An arginine stands out on this target: its positive charge sits on a helical surface among greasy neighbors, so a binder has to satisfy both characters at once. The target is the flagellar protein FliJ from Erwiniaceae, a small helical protein that takes part in flagellar export. Every structure and outcome below was computed, not measured, so each effect on binding should be read as a prediction drawn from models.

Target sequence: MPYNKIHNLYQIYHDQVQFKKNACVQKINQLKSDVAGYRAQRAVLALSLSSQWQQLDGQALSREAIFVIKRKEALLLANYNRIGLIIEELKEIIISSEAEMADLNKVQIGYAKKKEKWSFLNKEVKRVRKRKVMSREELHINESLTCRMELLR

Starting binder, 64 residues: MEREKALFEEEMGANLALMRERTRRAPSPRLRRRYERIVEATERNNEAQRRWFERQIRLARRLR

In silico complex, binder last:
């Protein structure tokens, strides 16, 4: 039985899962970075909403100017809410991807255990073969010595 | 004033259309429900703002 070939197969499976895990980590990190970027955009929109009225404090404004300000305020709020939807979508994808990572970890642990099993069996087969070779060599030496002693008689 | 109200209606309508399309494409029922709540809150905000515009136009007519 080629236990070494079976060990190497499980090493390949383990490495394939590691590659998938690395890709999944990169995806999660990119998504988290995207969420941080969108949160920063919402923070800017919130600040713009606050400062729009503060810049006008103490100024006399026409009804027409107030209408423009209120329309722009509505736009800022609409964009704030729309970006909120995008953030919630990305957070759900992150949760799903983290669940996928947990599944990949379980699979990888399974392959690591099987790899260790076959590594142990391969070592035992080598140990048995080494004992048989040594015993055969000892017998051959003993037969050679016996033959020489008989010839000296 | 009427021009600004018309621009408001156009811009908010376009924004709601984008939000409703995202809601339609939501990947899960949980996310769809969350999107629906945000859309409803946005619709309420837009209605409140519309009522404000209408009140100001009515007041402006009285001051003529």
């Amino acid at each position: 039985m080629p236990y070494n070939k079976i060990h190497n197969l499980y090493q390949i499976y383990h490495d394939q899962v590691q590659f998938k895990k690395n890709a999944c980590v990169q995806k999660i990190n990119q998504l988290k970075s995207d969420v941080a970027g969108y949160r920063a955009q919402r923070a800017v929109l919130a600040l713009s909403l606050s400062s729009q009225w503060q810049q006008l404090d103490g100024q006399a404004l026409s009804r027409e100017a107030i209408f423009v300000i209120k329309r722009k305020e509505a736009l800022l709020l609409a964009n704030y809410n729309r970006i909120g939807l995008i953030i919630e979508e990305l957070k759900e994808i992150i949760i799903s991807s983290e669940a996928e990572m947990a599944d990949l970890n379980k699979v990888q642990i399974g392959y690591a255990k099987k790899k260790e099993k076959w590594s142990f069996l391969n070592k035992e087969v080598k140990r048995v073969r080494k004992r048989k070779v040594m015993s055969r060599e000892e017998l051959h030496i003993n037969e050679s010595l016996t033959c020489r002693m008989e010839l000296l008689r | 004033m009427e021009r600004e109200k018309a621009l408001f209606e156009e811009e908010m309508g376009a924004n709601l259309a984008l939000m409703r399309e995202r809601t339609r494409r939501a990947p899960s029922p949980r996310l769809r429900r969350r999107y629906e709540r945000i859309v409803e809150a946005t619709e309420r905000n837009n209605e409140a703002q519309r009522r404000w515009f209408e009140r100001q136009i009515r007041l402006a007519r009285r001051l003529r």

That arginine is the target's Arg71. Around it lie the target's Phe67, Ala74 and Leu75. Toward one end of the site come the target's Arg63 and Ile66; toward the other come Ala78, Asn81, Arg82 and Leu85, then the acidic Glu88, Glu89 and Glu92. The binder was a pair of helices joined by a loop, and both helices lay against this surface. In the starting model, the binder's Glu4 and Glu11 formed salt bridges with the target's Arg71, while its Arg22, Arg30 and Arg34 paired with the acidic end. Each trial below was compared with the parent sequence, meaning the best design up to that point.

Trial 1 combined two mutations, Glu4Val/Arg34Tyr. On the first helix, Glu4 packed against the target's Phe67 and Val68 and formed a salt bridge with Arg71. On the second, Arg34 lay against the target's Glu88 and paired with its charge. Predicted affinity decreased, and the parent sequence was kept. The variant's placement was too uncertain for its new contacts to be read. Both mutations removed a charge that had an opposite partner, which may explain the loss, though the two effects cannot be separated.

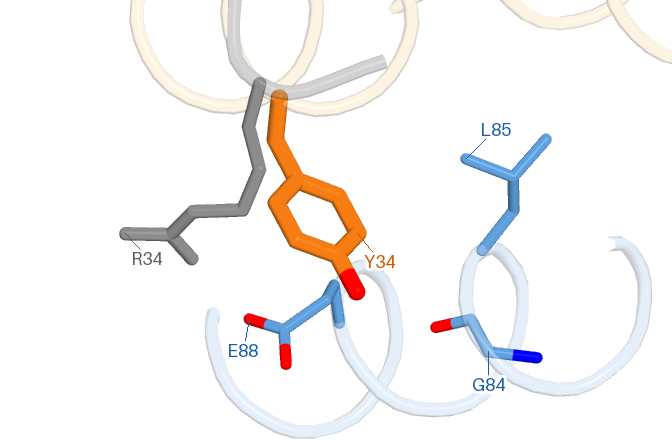
Arg34Tyr laid onto the earlier design's pose, with the old side chain in gray, the new one in orange and the target's Gly84, Leu85 and Glu88 in blue. Here and below, any dashes link polar atoms that lie close in one sampled model; some don't hold up in repeat predictions, and the text doesn't count them.

Trial 2 tested Met19Trp/Leu63Arg. Met19, on the first helix, packed against the target's Asn81, Arg82 and Leu85. Leu63, near the end of the second helix, only grazed the target's Arg63. The pair was computed to be unfavorable, so the parent sequence stood. No dependable pose was available to show where the new side chains went. A bulkier ring at 19 and an added positive charge near the target's Arg63 are both plausible causes, and neither was isolated.

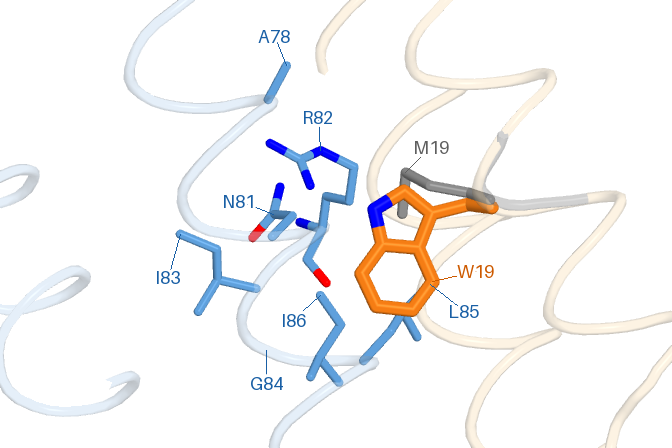
Met19Trp laid onto the earlier design's pose, near the target's Asn81, Arg82 and Leu85.

Trial 3 made one mutation, Glu11Leu. Glu11 sat mid-helix, where it formed a salt bridge with the target's Arg71 and packed against Leu75. Predicted affinity decreased, and the mutation was not carried forward. The model gave no reliable view of Leu11. Leucine might have suited the target's Leu75, but it has no charge to offer Arg71, and that is the likelier reason for the drop.

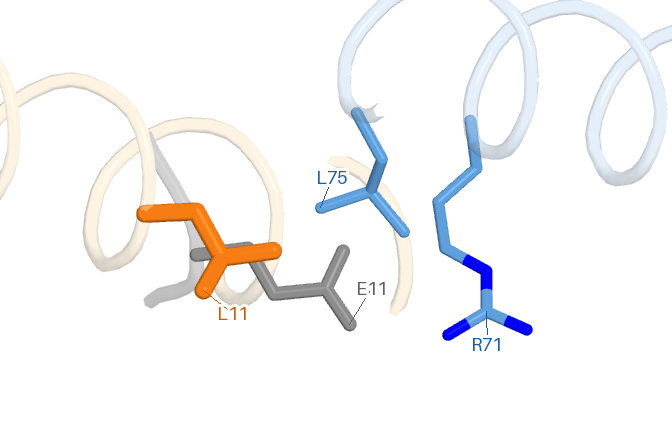
Glu11Leu, with the target's Arg71 and Leu75.

Trial 4 tested Phe53Met on the second helix, where Phe53 packed against the target's Phe67 and Arg71. This mutation was computed to be favorable, and Met53 entered the parent sequence. Met53 still packed against Phe67 but no longer against Arg71, which the binder's Phe8 now touched instead. Methionine is nonpolar and flexible, so it could plausibly keep the greasy contact in less space, although such small contact changes do not fully account for the gain.

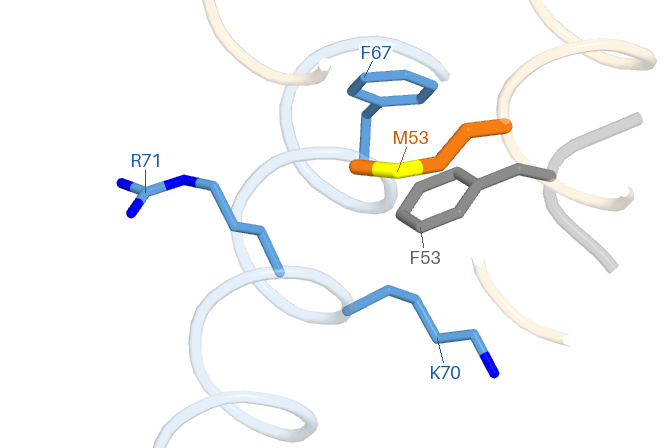
Phe53Met, with the target's Phe67, Lys70 and Arg71.

Trial 5 paired Glu4Gln with Leu18Glu. Glu4 still packed against the target's Phe67 and Val68 and bridged to Arg71; Leu18, farther along the same helix, packed against the target's Arg82. Predicted affinity increased, and both mutations were carried forward. Gln4 kept its packing, added contact with Arg71 and exchanged the salt bridge for a hydrogen bond. Glu18 stayed against Arg82 and formed a salt bridge with it. Nearby, Asn15 gained a hydrogen bond to the backbone of the target's Ala78, while Tyr35 lost one to the backbone of Leu85. The new charge pairing at Arg82 probably helped, but the trial did not separate the two mutations.

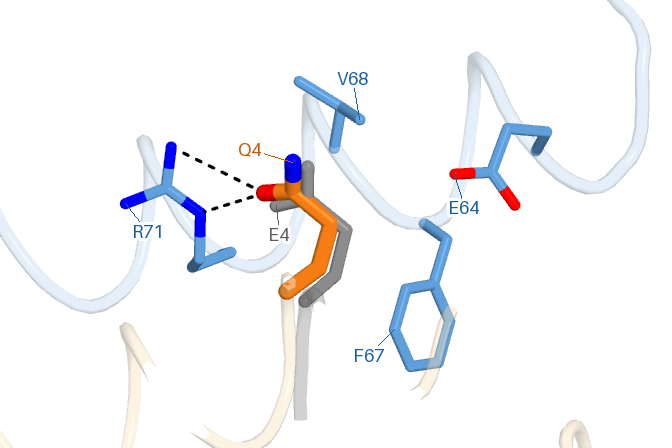
Glu4Gln, with the target's Glu64, Phe67, Val68 and Arg71.

Trial 6 tried Gln56Glu. Gln56, on the second helix, made a hydrogen bond with the target's Arg63 and packed against Phe67. Predicted affinity was essentially unchanged, and the parent sequence kept its glutamine. Glu56 held its place against Phe67 and formed a salt bridge with Arg63, while Met53 lost its contact with Arg71. Either a polar amide or an acid can partner an arginine, which fits the even result.

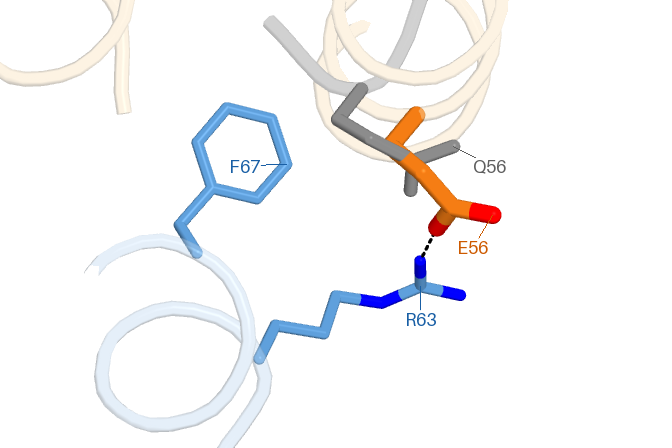
Gln56Glu, with the target's Arg63 and Phe67.

Trial 7 introduced Val39Trp. Val39 lay at the margin of the second helix's contact surface, with only slight contact to the target's Leu85. The mutation was computed to be unfavorable and was dropped. Trp39 found no lasting contact on the target, and Asn15 lost its hydrogen bond to the backbone of Ala78. A large aromatic ring without a partner there probably disturbed its surroundings more than it helped.

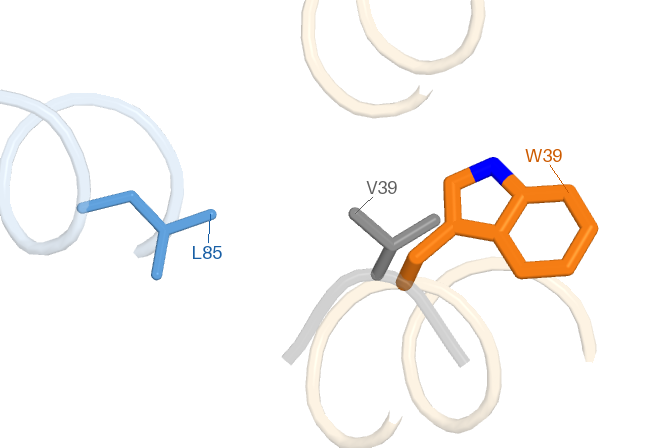
Val39Trp, with the target's Leu85.

Trial 8 combined Glu11Asp/Glu18Leu. Glu11 bridged to the target's Arg71 and packed against Leu75; Glu18 packed against Arg82 and bridged to it. Predicted affinity decreased sharply, leaving the parent sequence in place. The pose was too unsure to give new contacts. Aspartate keeps the negative charge on a shorter side chain, and leucine removes the charge facing Arg82. Either change could have weakened the pairing, and the trial does not say which mattered more.

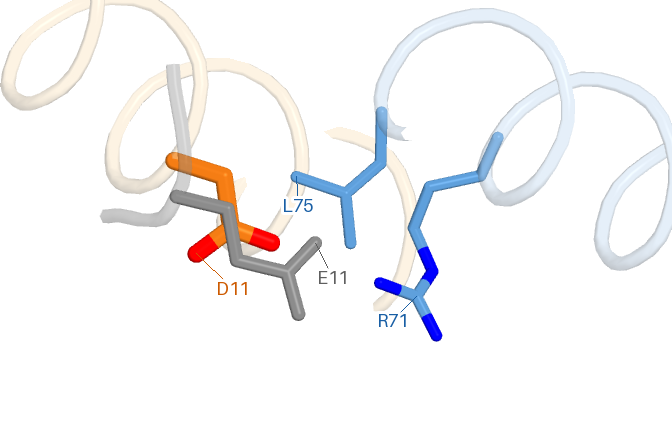
Glu11Asp, with the target's Arg71 and Leu75.

Trial 9 tested Met1Tyr/Ile57Leu. Met1, in the loop before the first helix, packed against the target's Arg63 and Phe67. Ile57, on the second helix, also packed against Phe67. Together the mutations were computed to be strongly unfavorable, and neither was kept. Tyr1 actually made more contacts, with a hydrogen bond to Arg63 and packing against Arg63, Glu64 and Phe67. Leu57, however, no longer held any steady contact. That lost greasy contact may have contributed, but the contacts alone do not explain so large a drop.

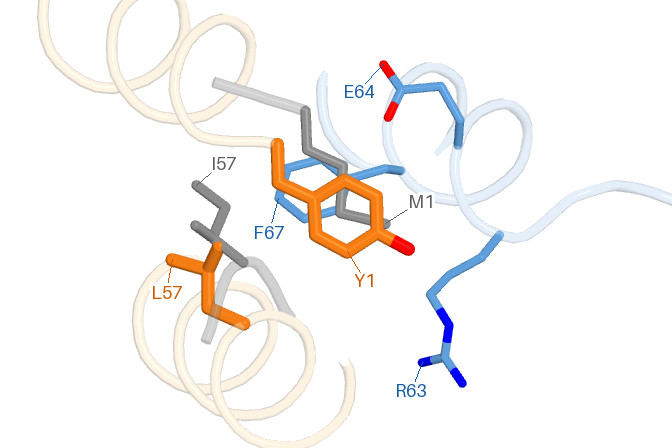
Met1Tyr and Ile57Leu, with the target's Arg63, Glu64 and Phe67.

Trial 10 returned to position 34 with Arg34Trp alone. At this stage Arg34 formed a salt bridge with the target's Glu88. Predicted affinity decreased, and arginine remained. Trp34 packed against both Leu85 and Glu88, yet Arg22 lost its contact with Leu85 and Tyr35 its packing against Glu89. Tryptophan is neutral and cannot replace arginine's charge pairing with Glu88, which is probably why the wider packing did not compensate.

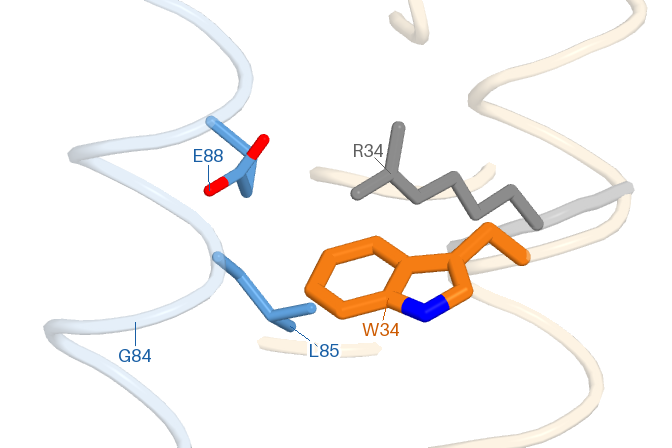
Arg34Trp, with the target's Gly84, Leu85 and Glu88.

Trial 11 examined Met19His. Met19 now packed against the target's Arg82 and Leu85. The mutation was computed to be strongly unfavorable and was set aside. No trustworthy pose showed what His19 touched. Histidine is more polar than methionine, so it was probably a poorer match for the greasy surface of Leu85.

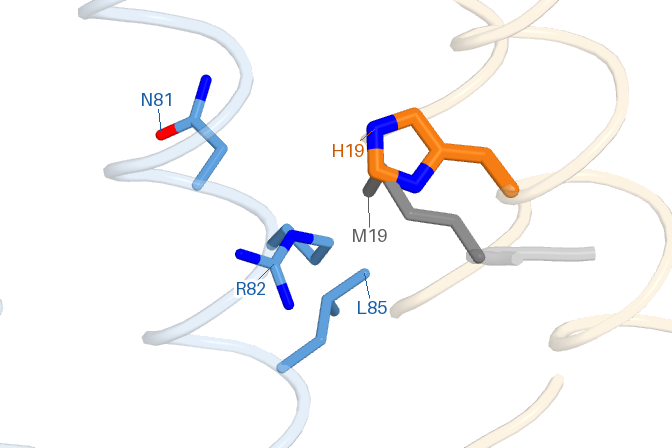
Met19His, with the target's Asn81, Arg82 and Leu85.

Trial 12 changed the end of the first helix with Arg22Met. Arg22 packed against the target's Leu85 and Ile86 and formed a salt bridge with Glu89. Predicted affinity decreased, so the parent sequence was retained. Met22 kept the packing against both Leu85 and Ile86 but could not keep the salt bridge. Gln4 also lost its packing against Arg71, at the far end of the same helix. The missing positive charge opposite Glu89 is the simplest explanation.

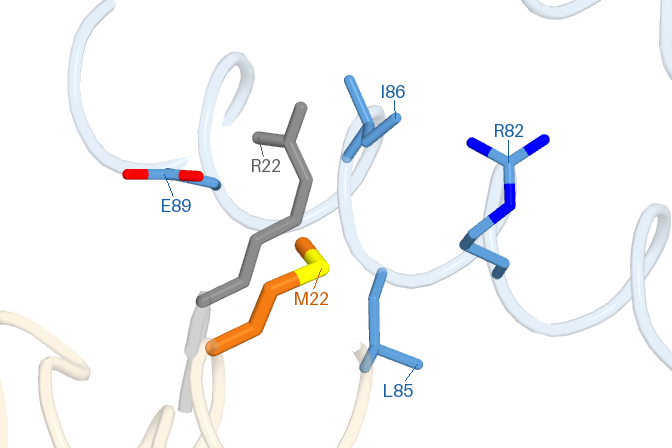
Arg22Met, with the target's Arg82, Leu85, Ile86 and Glu89.

Trial 13 joined Phe8Leu to Leu63Arg. Phe8 packed against the target's Arg71 and Ala74, and Leu63 again did little more than graze the target's Arg63. The combination was computed to be strongly unfavorable and went no further. Leu8 kept both of its contacts and added Leu75, whereas the binder's new Arg63 sat close to the target's Arg63. Repulsion between those like charges may have contributed, but the loss of the aromatic ring at 8 cannot be excluded.

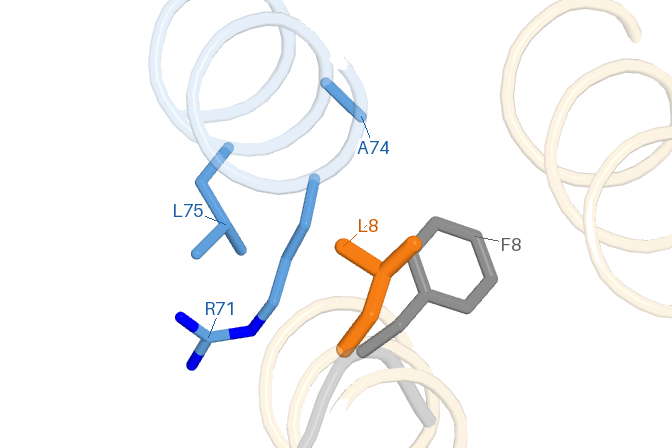
Phe8Leu, with the target's Arg71, Ala74 and Leu75.

Trial 14 carried Glu11Ala/Glu18Ser. The two glutamates held salt bridges with the target's Arg71 and Arg82 respectively, and Glu11 also packed against Leu75. Predicted affinity decreased sharply, and the parent sequence kept both acids. The variant's pose was again too uncertain to describe. Both replacements are small and uncharged, so the loss of two charge pairings is a reasonable inference, with no way to divide the effect between them.

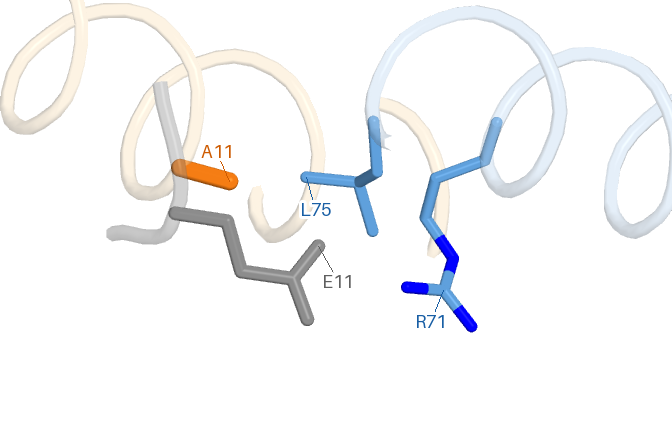
Glu11Ala, with the target's Arg71 and Leu75.

Trial 15 tested Leu7Glu/Glu18Ser. Leu7 packed against the target's Arg71, and Glu18 both packed against Arg82 and bridged to it. The pair was computed to be strongly unfavorable, and the parent sequence stayed as it was. Glu7 did form a salt bridge with Arg71, but Gln4 lost its hydrogen bond and packing there. Ser18 was left with only slight contact to Arg82. The new charge pair thus came with the loss of another, a likely but unisolated cause.

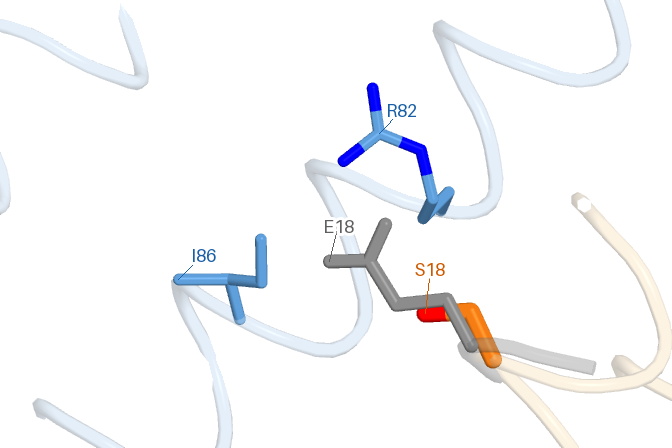
Glu18Ser, with the target's Arg82 and Ile86.

Trial 16 moved to the second helix with Ala41Lys/Asn45Gln. Ala41 had no steady contact with the target, and Asn45 only skimmed Leu77. Predicted affinity increased, and both mutations joined the parent sequence. Gln45 packed against Leu77 and formed a hydrogen bond with Asn81, while Lys41 just reached Asn81. Elsewhere, Asn15 gained a hydrogen bond with Asn79, and Arg34 a salt bridge with Glu92. Glutamine's longer side chain probably accounts for the firmer contact at 45, though the share due to Lys41 is unknown.

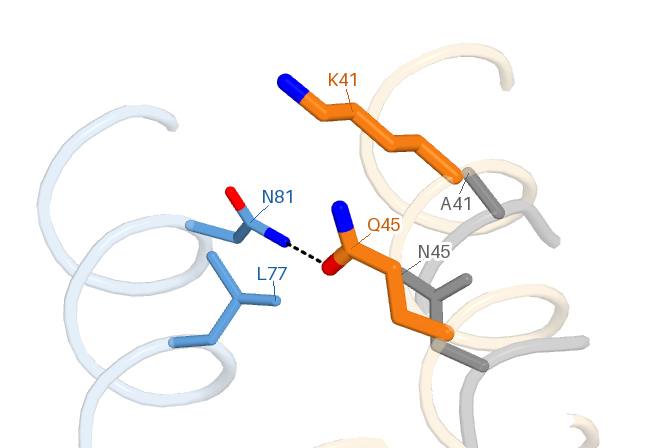
Asn45Gln and Ala41Lys, with the target's Leu77 and Asn81.

Trial 17 made the mutation Tyr35Leu. Tyr35 packed against the target's Leu85 and Glu89. The change was computed to be favorable, and Leu35 was carried forward. Leu35 remained against Leu85 and gave up Glu89, which the binder's Leu31 now touched. Thr42 lost its packing against Ala78. A smaller, fully nonpolar side chain probably suits the greasy Leu85 better.

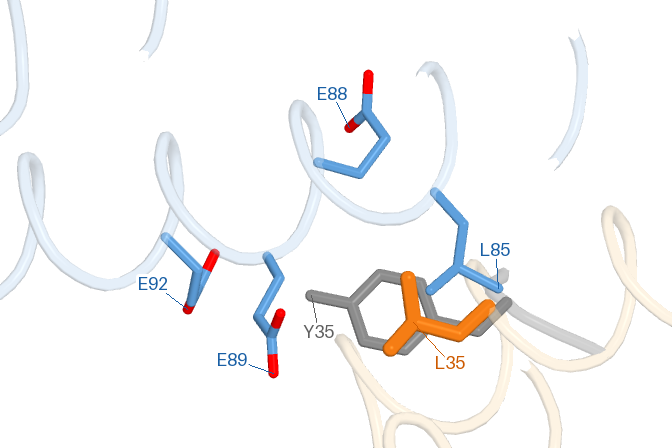
Tyr35Leu, with the target's Leu85, Glu88, Glu89 and Glu92.

Trial 18 combined Lys5Phe/Arg58Ala. Lys5 had only marginal contact with the target's Phe67, and Arg58 had no steady contact at all. Predicted affinity stayed about level, and the parent sequence was left unchanged. Phe5 touched Phe67 as lightly as lysine had, and Ala58 still met nothing. With so little contact before or after, a flat result is unsurprising.

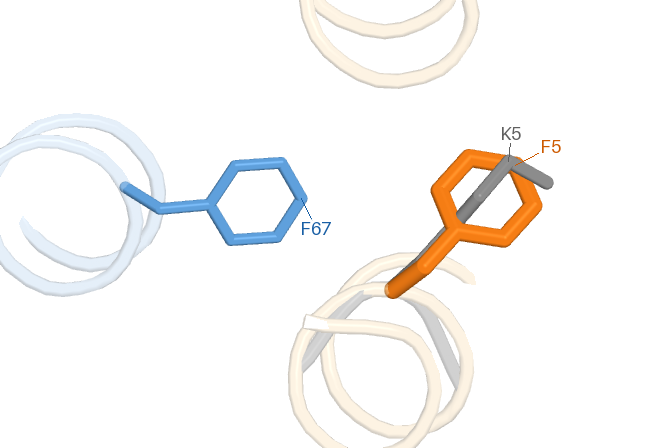
Lys5Phe, with the target's Phe67.

The best design overall was therefore the parent sequence formed in trial 17, carrying Glu4Gln, Leu18Glu, Tyr35Leu, Ala41Lys, Asn45Gln and Phe53Met. Its predicted affinity was far higher than that of the starting design, and its modelled interface was confident.

Final binder: MERQKALFEEEMGANLAEMRERTRRAPSPRLRRRLERIVEKTERQNEAQRRWMERQIRLARRLR

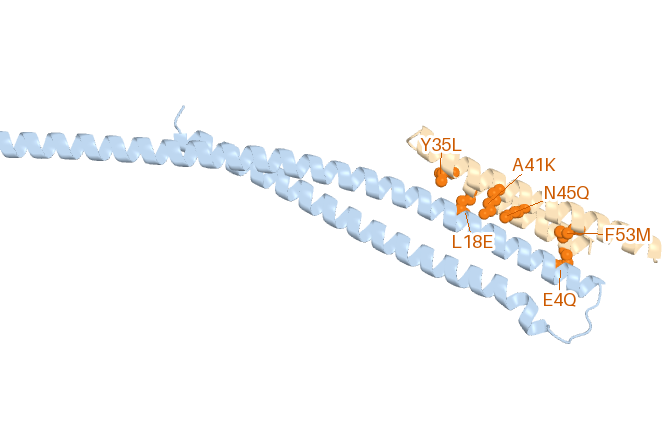
The whole final complex, with the target in pale blue, the binder in pale orange and the side chains that differ from the start as orange spheres.

Overall, the predictions favored a binder that matched the target's charges while keeping its greasy contacts compact. Opposite the target's Arg71, position 11 favored glutamate: leucine alone lowered predicted affinity, and aspartate and alanine did so in company. Glutamate also looked best at 18, facing Arg82, though every test there included a second mutation. At the acidic end, positions 22 and 34 favored arginine, since neutral replacements that still packed well were predicted to be weaker.

Between these charges, the predictions favored methionine at 19 and 53 and leucine at 35, against the target's Leu85 and Phe67. Glutamine was favored at 45, near Leu77 and Asn81, although it arrived together with Lys41. Position 56 accepted glutamine or glutamate beside Arg63. The main things to avoid were uncharged side chains at 11, 22 and 34, histidine at 19 and tryptophan at 39. Arginine at 63, close to the target's own Arg63, also looked unwise, but it was only ever tested alongside another mutation.